Target, a winged helix-turn-helix transcriptional regulator from Bacteroides (possibly one domain of it): MFTVIFKRGISIKNDTVNDTVNSKEQEVLNIIKQYPGLNSSKIAGLIGKSVPTAKRYLNSLVKLGLIEFRGAQKTGGYYLV

Starting nanobody (VHH), numbered sequentially along the chain: QVQLQESGGGLVQPGGSLRLSCSASGSGRIIARMGWYRQALGKQRELVANIYRLGTTNYIDSVKGRFTISRDNAKNMVYLQMNSLKPEDTAVYFCNALAFEYSGDSPMYDYWGQGTQVTVSS

The predicted pose of the binder on its target:
Amino acid sequence: MFTVIFKRGISIKNDTVNDTVNSKEQEVLNIIKQYPGLNSSKIAGLIGKSVPTAKRYLNSLVKLGLIEFRGAQKTGGYYLV
Amino acid sequence: QVQLQESGGGLVQPGGSLRLSCSASGSGRIIARMGWYRQALGKQRELVANIYRLGTTNYIDSVKGRFTISRDNAKNMVYLQMNSLKPEDTAVYFCNALAFEYSGDSPMYDYWGQGTQVTVSS
Repeated sequence: MFTVIFKRGISIKNDTVNDTVNSKEQEVLNIIKQYPGLNSSKIAGLIGKSVPTAKRYLNSLVKLGLIEFRGAQKTGGYYLV
Repeated sequence: QVQLQESGGGLVQPGGSLRLSCSASGSGRIIARMGWYRQALGKQRELVANIYRLGTTNYIDSVKGRFTISRDNAKNMVYLQMNSLKPEDTAVYFCNALAFEYSGDSPMYDYWGQGTQVTVSS
């Protein structure tokens, strides 16, 4: 049974994420799963994109309820919900 | 700290091939990007190619189609396959890694290897 956690129903294995999470956003999700608490600058560095581009992916994932930002703006970072 | 060790340089005739390897070691750091720079005699060091942890690559135009960068994240290795070598590729090639500590606002740092000589001469 494939559990429909809308946040997790976007498994990279057998779902194109129904265009809800594109491949770059899935890369960002995977980073946050492996390294909770990274800020947008470090996430941008890991995916090889500009900080504004990484922030667009992060904001999309926040809007979908898949991740959240925790902590102060300068010292905080992103976590899976 | 990240320590980088290169191998694979040497002397080769024009049209030949070489494969450079670089291993990264060290604890407590996440390596975001690895790459190769080169410095020809009397010139400034220039980027050749780099590869980000998740696979995005960049190449300077003069090596596109001839050089291929690849990465083994499990082994913290980066490779540069250099085909169709030309005399203008002669340089010392340096491995580079951009890395950071896991903690929140710590900066990213570049680390460098010792360099390995590539000479393309008839």

All structures and binding effects described here are predicted by computation, not measured.

## Step 1: Tyr52→Lys

Tyr52→Lys, in the binder's CDR2, is predicted to bind more weakly than the reference, the best design so far (here the starting nanobody). The tyrosine lies against the target's Gly45 and Gly48, whereas the lysine variant cannot be placed reliably. Glycines leave backbone exposed, which a flat ring probably covers better than a flexible, charged chain.

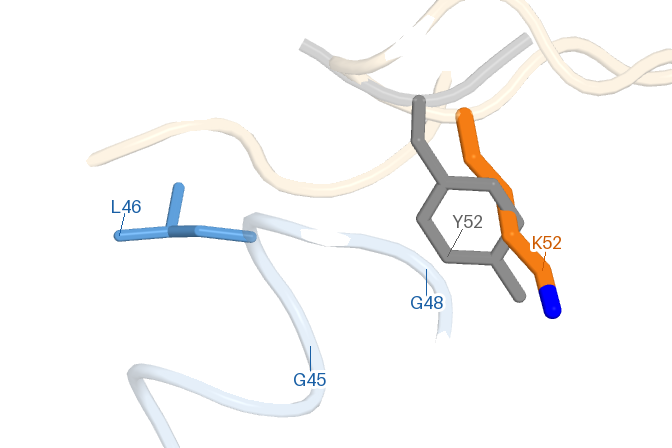
Tyr52→Lys near target Gly45, Leu46 and Gly48, with the old side chain gray, the new one orange and target residues blue. The close-ups each come from a single predicted structure, whose polar contacts are dashed; a bond that most other predictions lack is treated as absent in the text.

## Step 2: Phe100→Ile

With Phe100→Ile in CDR3, computed binding goes down. The phenylalanine rests against target Leu38, Lys42 and Leu46. The isoleucine variant has no dependable pose, though a shorter, branched side chain plausibly cannot span this largely nonpolar patch.

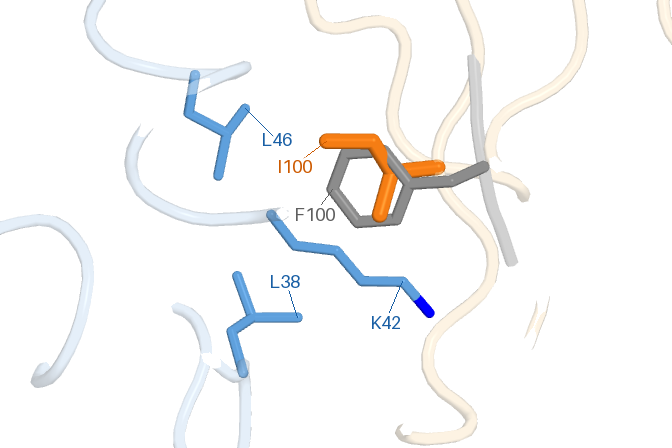
Phe100→Ile with target Leu38, Lys42 and Leu46.

## Step 3: Tyr102→Arg

Tyr102→Arg in CDR3 is predicted to be tolerated, with no real gain. Arginine keeps the contact with target Tyr35 but loses Leu38 and the hydrogen bond to the Pro36 backbone. Binder Gly104 also loses its bond to target Lys42. The contacts do not explain why these losses cost so little.

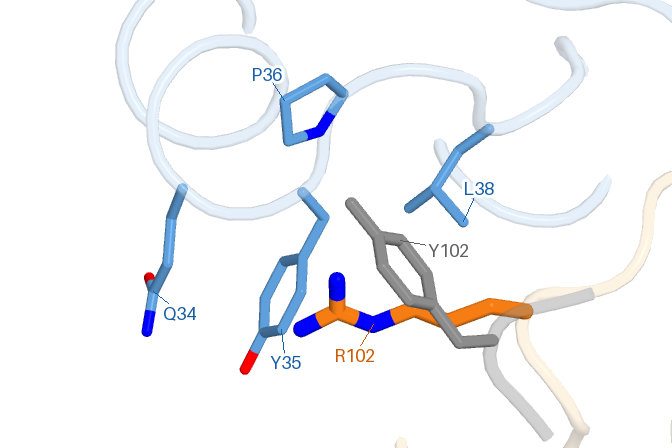
Tyr102→Arg with target Gln34, Tyr35, Pro36 and Leu38.

## Step 4: Tyr52→Phe

Predicted binding is about the same with Tyr52→Phe. The ring still meets target Gly48, although no longer Gly45. Alongside the lysine result, this suggests that the ring matters more than its hydroxyl.

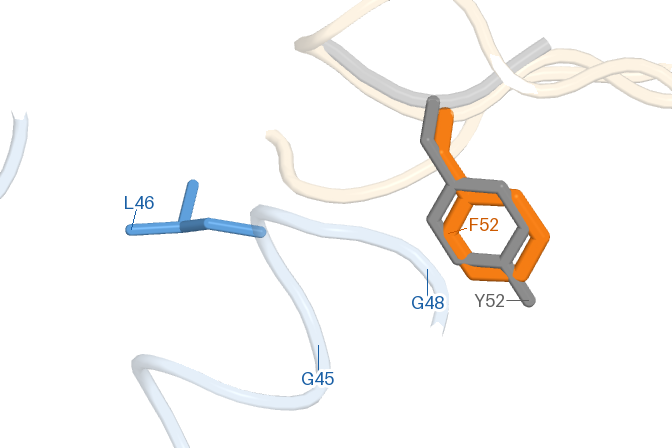
Tyr52→Phe with target Gly45, Leu46 and Gly48.

## Step 5: Glu101→Tyr

Glu101→Tyr in CDR3 leaves computed binding essentially unchanged. Both side chains only graze target Lys42, so the position seems peripheral. Binder Tyr52 slips off target Gly45 at no evident cost.

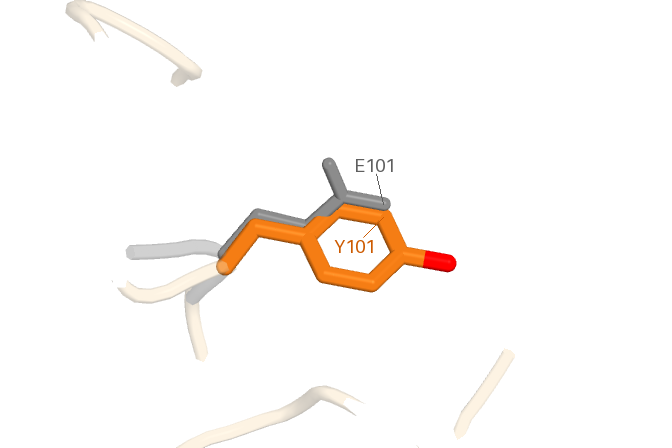
Glu101→Tyr, with no target residue near enough to draw.

## Step 6: Gly104→Asn

Gly104→Asn in CDR3 is predicted to stabilize the complex, and becomes the reference. Glycine offers only a backbone hydrogen bond to target Lys42. Asparagine gives that up, but nestles against Leu38 and Asn39 and bonds to the backbone of Gly37 and Asn39. Its amide can both donate and accept hydrogen bonds, which probably suits this target loop.

Elsewhere, binder Tyr52 moves from target Gly45 to Ile47, binder Met108 reaches Gly45, and binder Arg53 bonds to target Gln34.

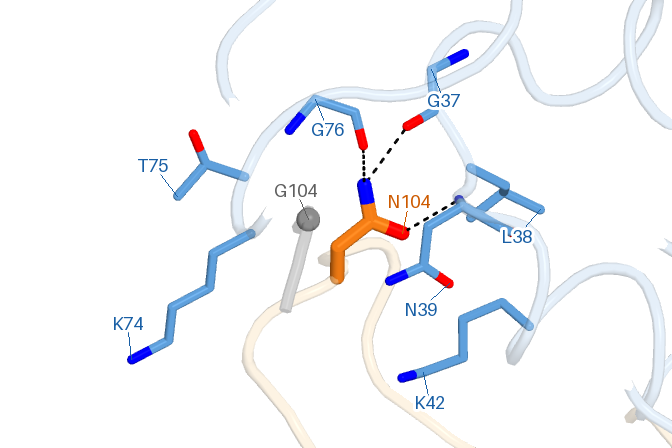
Gly104→Asn with target Gly37, Leu38, Asn39, Lys42 and Lys74 to Gly76.

## Step 7: Leu54→Ala

With Leu54→Ala in CDR2, the design is predicted to bind much more tightly, and it takes over as the reference. Leucine contacts only target Glu27. Alanine keeps that contact, adds Ile47 and forms a backbone-to-backbone hydrogen bond with Leu46.

Binder Thr56 now bonds to the target's Ile47 backbone and binder Asn104 to Lys42, while binder Arg53 lets go of Gln34. The smaller side chain probably allows CDR2 to settle against the end of the target helix.

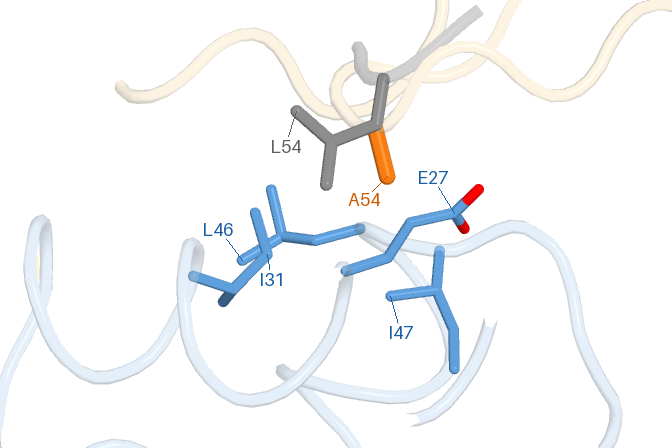
Leu54→Ala with target Glu27, Ile31, Leu46 and Ile47.

## Step 8: Phe100→Tyr/Asn104→Asp

Phe100→Tyr/Asn104→Asp is predicted to be very damaging. Tyrosine holds target Lys42 and Leu46 but loses Leu38. Aspartate keeps only the backbone bond to Lys42, dropping asparagine's close fit and its bonds to target Gly37, Asn39 and Gly76. A carboxylate cannot donate hydrogen bonds to backbone carbonyls, which may contribute, but neither change is tested alone.

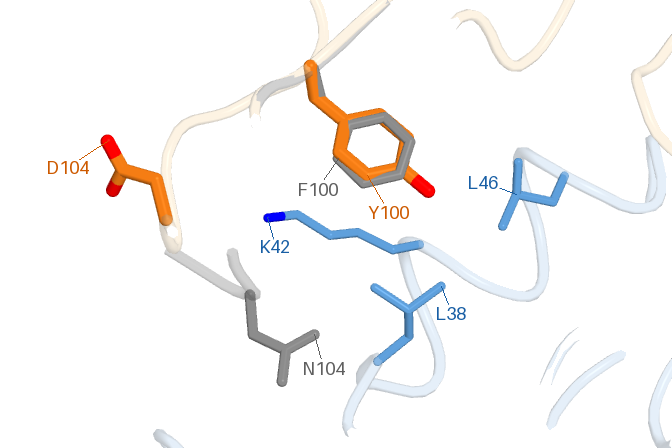
Phe100→Tyr/Asn104→Asp with target Leu38, Lys42 and Leu46, the old binder superimposed on the new pose.

## Step 9: Ala54→Val/Tyr102→Leu

Computed binding falls sharply with Ala54→Val/Tyr102→Leu. Valine retains target Ile47 but loses Glu27 and the backbone bond to Leu46, and binder Tyr52 and Thr56 both part from Ile47. Leucine keeps only target Tyr35, losing Leu38 and the Pro36 bond.

CDR3 rearranges its bonds to target Lys42 and gains one to Thr75, without making up the loss. Crowding by the branched valine is plausible, though either change could be responsible.

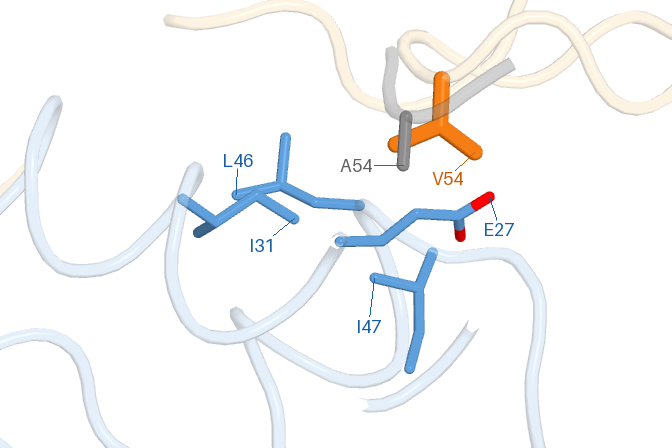
Ala54→Val with target Glu27, Ile31, Leu46 and Ile47.

## Step 10: Phe100→Met/Tyr102→Ala

Phe100→Met/Tyr102→Ala is predicted to destabilize the complex severely. Methionine reaches target Lys42 and Leu46 but not Leu38. Alanine merely brushes Leu38 and loses Tyr35 and the Pro36 bond. CDR3 hydrogen bonds shift as in step 9. Removing both rings probably leaves Leu38 poorly covered, though the share of each change is unknown.

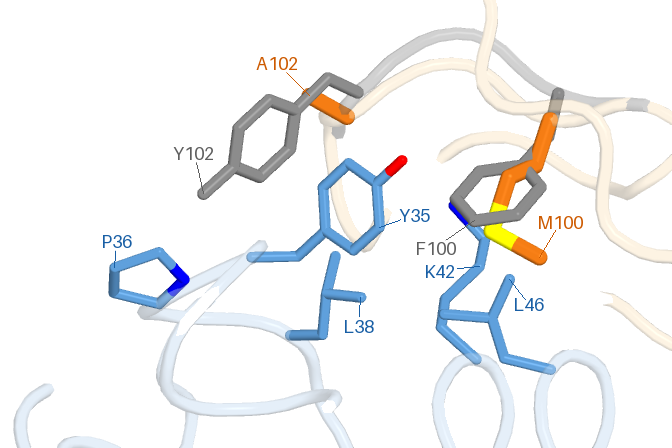
Phe100→Met/Tyr102→Ala with target Tyr35, Pro36, Leu38, Lys42 and Leu46.

## Step 11: Asn104→Gly/Met108→Pro

Predicted binding is far weaker with Asn104→Gly/Met108→Pro, both in CDR3. Glycine keeps only the backbone bond to target Lys42, and proline has none of methionine's contact with Lys42 and Gly45. Binder Phe100 leaves target Leu38, and binder Ser106 loses its Lys42 bond while Glu101 and Tyr102 gain theirs. Undoing step 6 likely accounts for part of the drop, and the rigid proline may also reshape the loop.

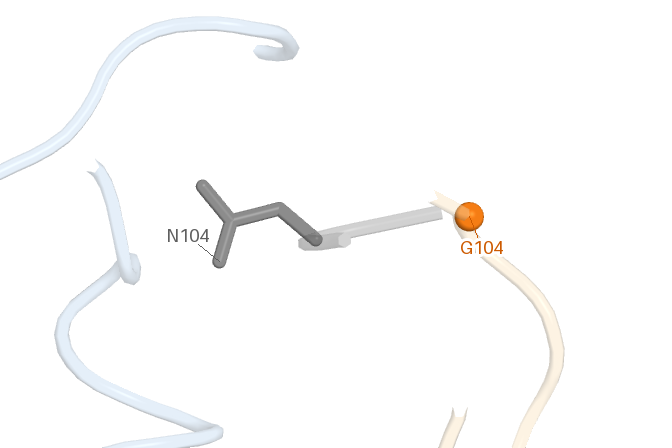
Asn104→Gly, with the old binder superimposed on the new pose and no target residue near enough to draw.

## Step 12: Thr56→Val

For Thr56→Val in CDR2, computed binding goes down. Valine is similar in shape but has no hydroxyl, so it loses the bond to the target's Ile47 backbone and only skims Ile47, Gly48 and Lys49. That bond is the likely cause, although binder Arg53 also switches its hydrogen bond from target Tyr35 to Gln34.

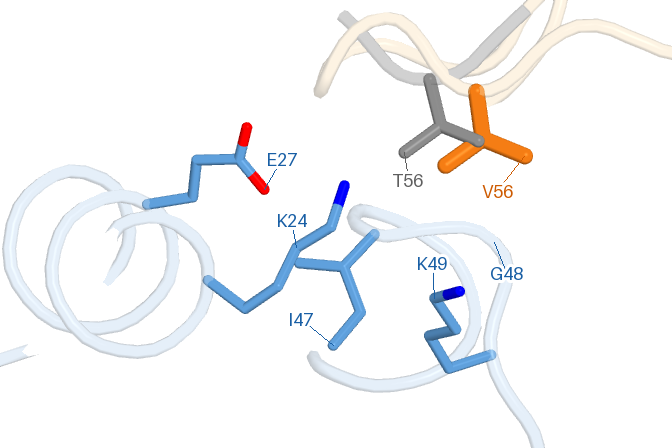
Thr56→Val with target Lys24, Glu27, Ile47, Gly48 and Lys49.

## Step 13: Arg53→Phe/Asp105→Gln

Arg53→Phe/Asp105→Gln is predicted to be advantageous, and both changes enter the reference. In CDR2, phenylalanine gives up arginine's hydrogen bond to target Tyr35, keeps the contacts with Tyr35 and Leu46 and the Leu46 backbone bond, and adds Ile31. In CDR3, glutamine lightly meets target Lys74 and Thr75, where aspartate had no lasting contact. Binder Tyr102 also settles against target Pro36.

A ring should suit the hydrophobic patch formed by Ile31, Tyr35 and Leu46, but the gain can be credited only to the pair.

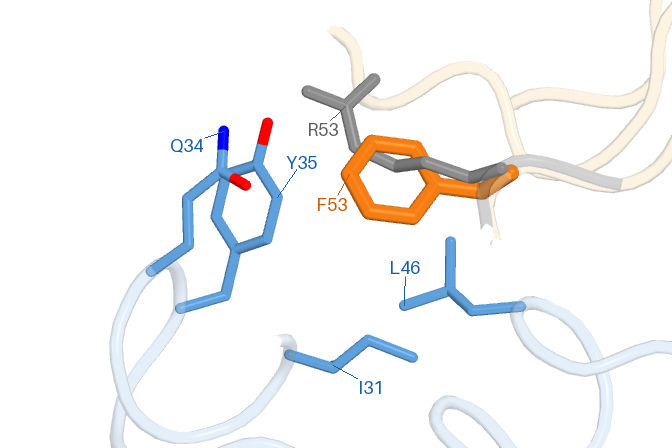
Arg53→Phe with target Ile31, Gln34, Tyr35 and Leu46.

## Step 14: Tyr52→Asp

The Tyr52→Asp variant is predicted to bind much more weakly. Tyrosine covers target Ile47 and Gly48, while aspartate hardly reaches them. Binder Ala54 and Thr56 also lose their hydrogen bonds to the target backbone. The ring apparently helps seat the rest of CDR2, which a short, charged side chain does not.

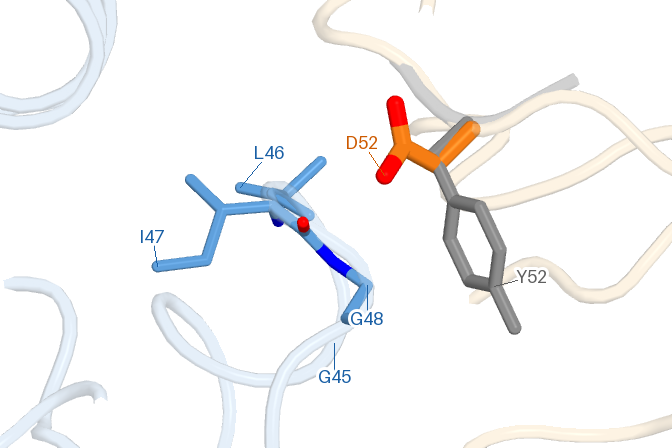
Tyr52→Asp with target Gly45, Leu46, Ile47 and Gly48.

## Step 15: Tyr52→Trp/Tyr102→Phe

Tyr52→Trp/Tyr102→Phe is predicted to destabilize the complex. Tryptophan keeps target Gly48 but trades Ile47 for Gly45, and binder Ala32 in CDR1 loses target Leu46. Phenylalanine preserves the ring contacts at 102 but cannot bond to the target's Pro36 backbone. That bond was dispensable in step 3, so tryptophan's bulk may matter more, but the two are not separated.

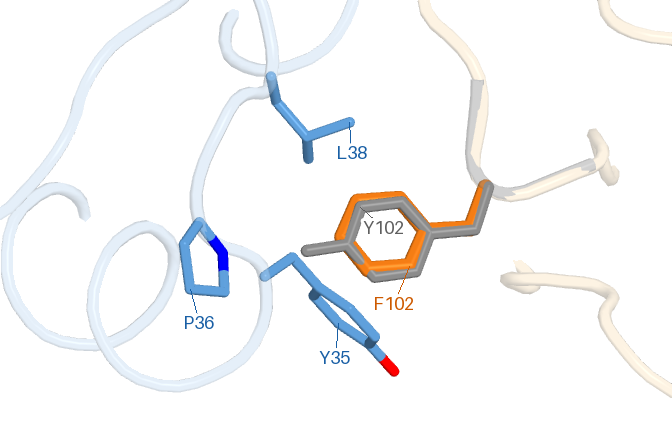
Tyr102→Phe with target Tyr35, Pro36 and Leu38.

## Step 16: Met108→Ile

Met108→Ile is predicted to be tolerated but no better, so methionine stays. Isoleucine has only a glancing contact with target Lys42 and none with Gly45, and binder Ala32 again loses target Leu46. These contacts seem to contribute little.

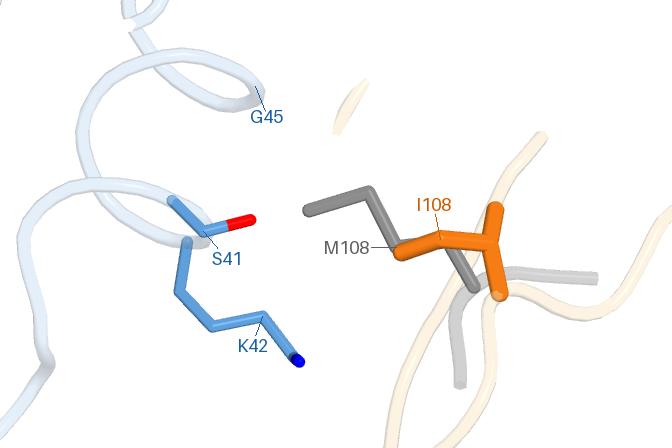
Met108→Ile with target Ser41, Lys42 and Gly45.

## Step 17: Ala54→Asn/Ser106→Gln

With Ala54→Asn/Ser106→Gln, predicted binding is much weaker. Asparagine keeps alanine's contacts and adds hydrogen bonds to target Glu27 and the Ile47 backbone, while glutamine in CDR3 keeps serine's backbone bond to target Lys42. However, binder Tyr52 loses target Ile47, and binder Phe53 loses Ile31 and its Leu46 bond. The larger residue at 54 may gain its bonds by displacing its neighbors, though a cost at 106 cannot be excluded.

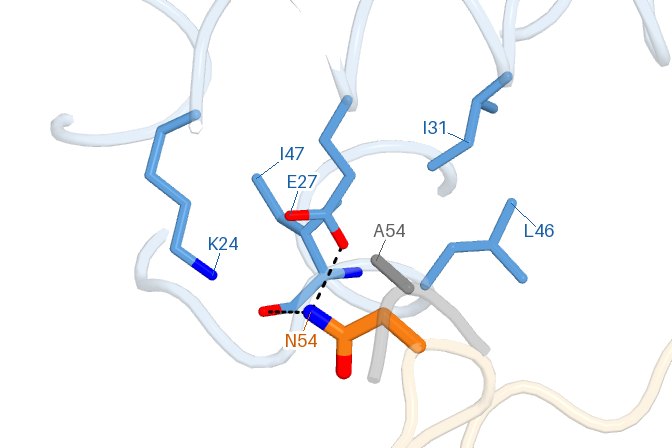
Ala54→Asn with target Lys24, Glu27, Ile31, Leu46 and Ile47.

## Step 18: Ala54→Tyr

Ala54→Tyr is predicted to be highly damaging. The ring reaches target Glu27 and Ile31 but loses Ile47 and the Leu46 backbone bond. Binder Phe53 loses Ile31 and its own Leu46 bond, and binder Thr56 its bond to target Ile47. This single change supports the idea that bulk at 54 pushes CDR2 away from the target backbone.

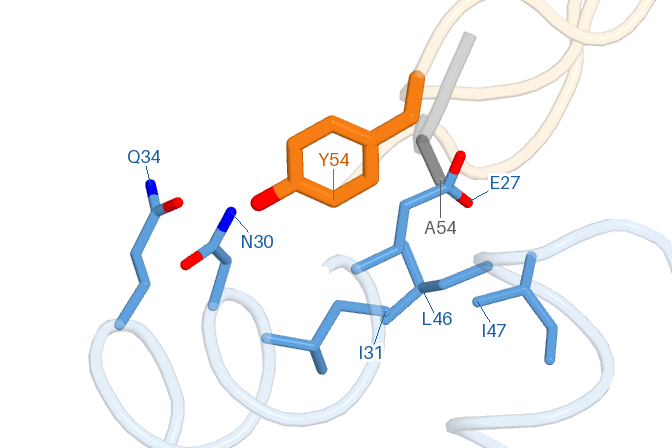
Ala54→Tyr with target Glu27, Asn30, Ile31, Gln34, Leu46 and Ile47.

## The resulting design

The best design comes from step 13 and carries Arg53→Phe/Leu54→Ala/Gly104→Asn/Asp105→Gln. It is predicted to bind much more tightly than the starting nanobody, with a confidently modelled interface.

Its sequence: QVQLQESGGGLVQPGGSLRLSCSASGSGRIIARMGWYRQALGKQRELVANIYFAGTTNYIDSVKGRFTISRDNAKNMVYLQMNSLKPEDTAVYFCNALAFEYSNQSPMYDYWGQGTQVTVSS

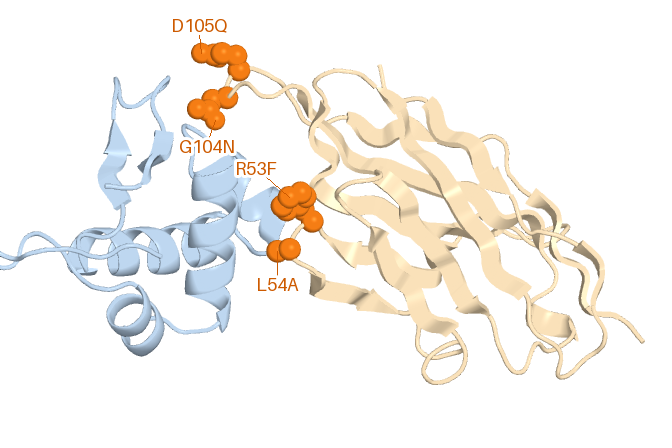
The final complex, with the target pale blue, the binder pale orange and the changed side chains as orange spheres.

## What the target wants

The predictions favor a binder that covers the target's nonpolar side chains with rings and hydrogen bonds to its exposed backbone. In CDR2, that means tyrosine or phenylalanine at 52 over target Gly48, a small alanine at 54 beside Leu46 and Ile47, and the Thr56 hydroxyl for the Ile47 backbone. Phenylalanine at 53 fits against target Ile31, Tyr35 and Leu46, though it is tested only together with Gln105.

In CDR3, the predictions favor Phe100 across target Leu38, Lys42 and Leu46, and a neutral amide at 104 for the loop from Gly37 to Asn39. Tyr102 fits against target Tyr35, Pro36 and Leu38, although arginine is tolerated in the starting design. Binder positions 101 and 108 each accept a substitution with little effect.

The predictions argue against charge at 52, anything larger than alanine at 54, losing the hydroxyl at 56, and replacing Phe100 or Asn104, with some of this evidence coming from paired changes. Extra hydrogen bonds appear to be a poor trade when they unseat the neighboring residues.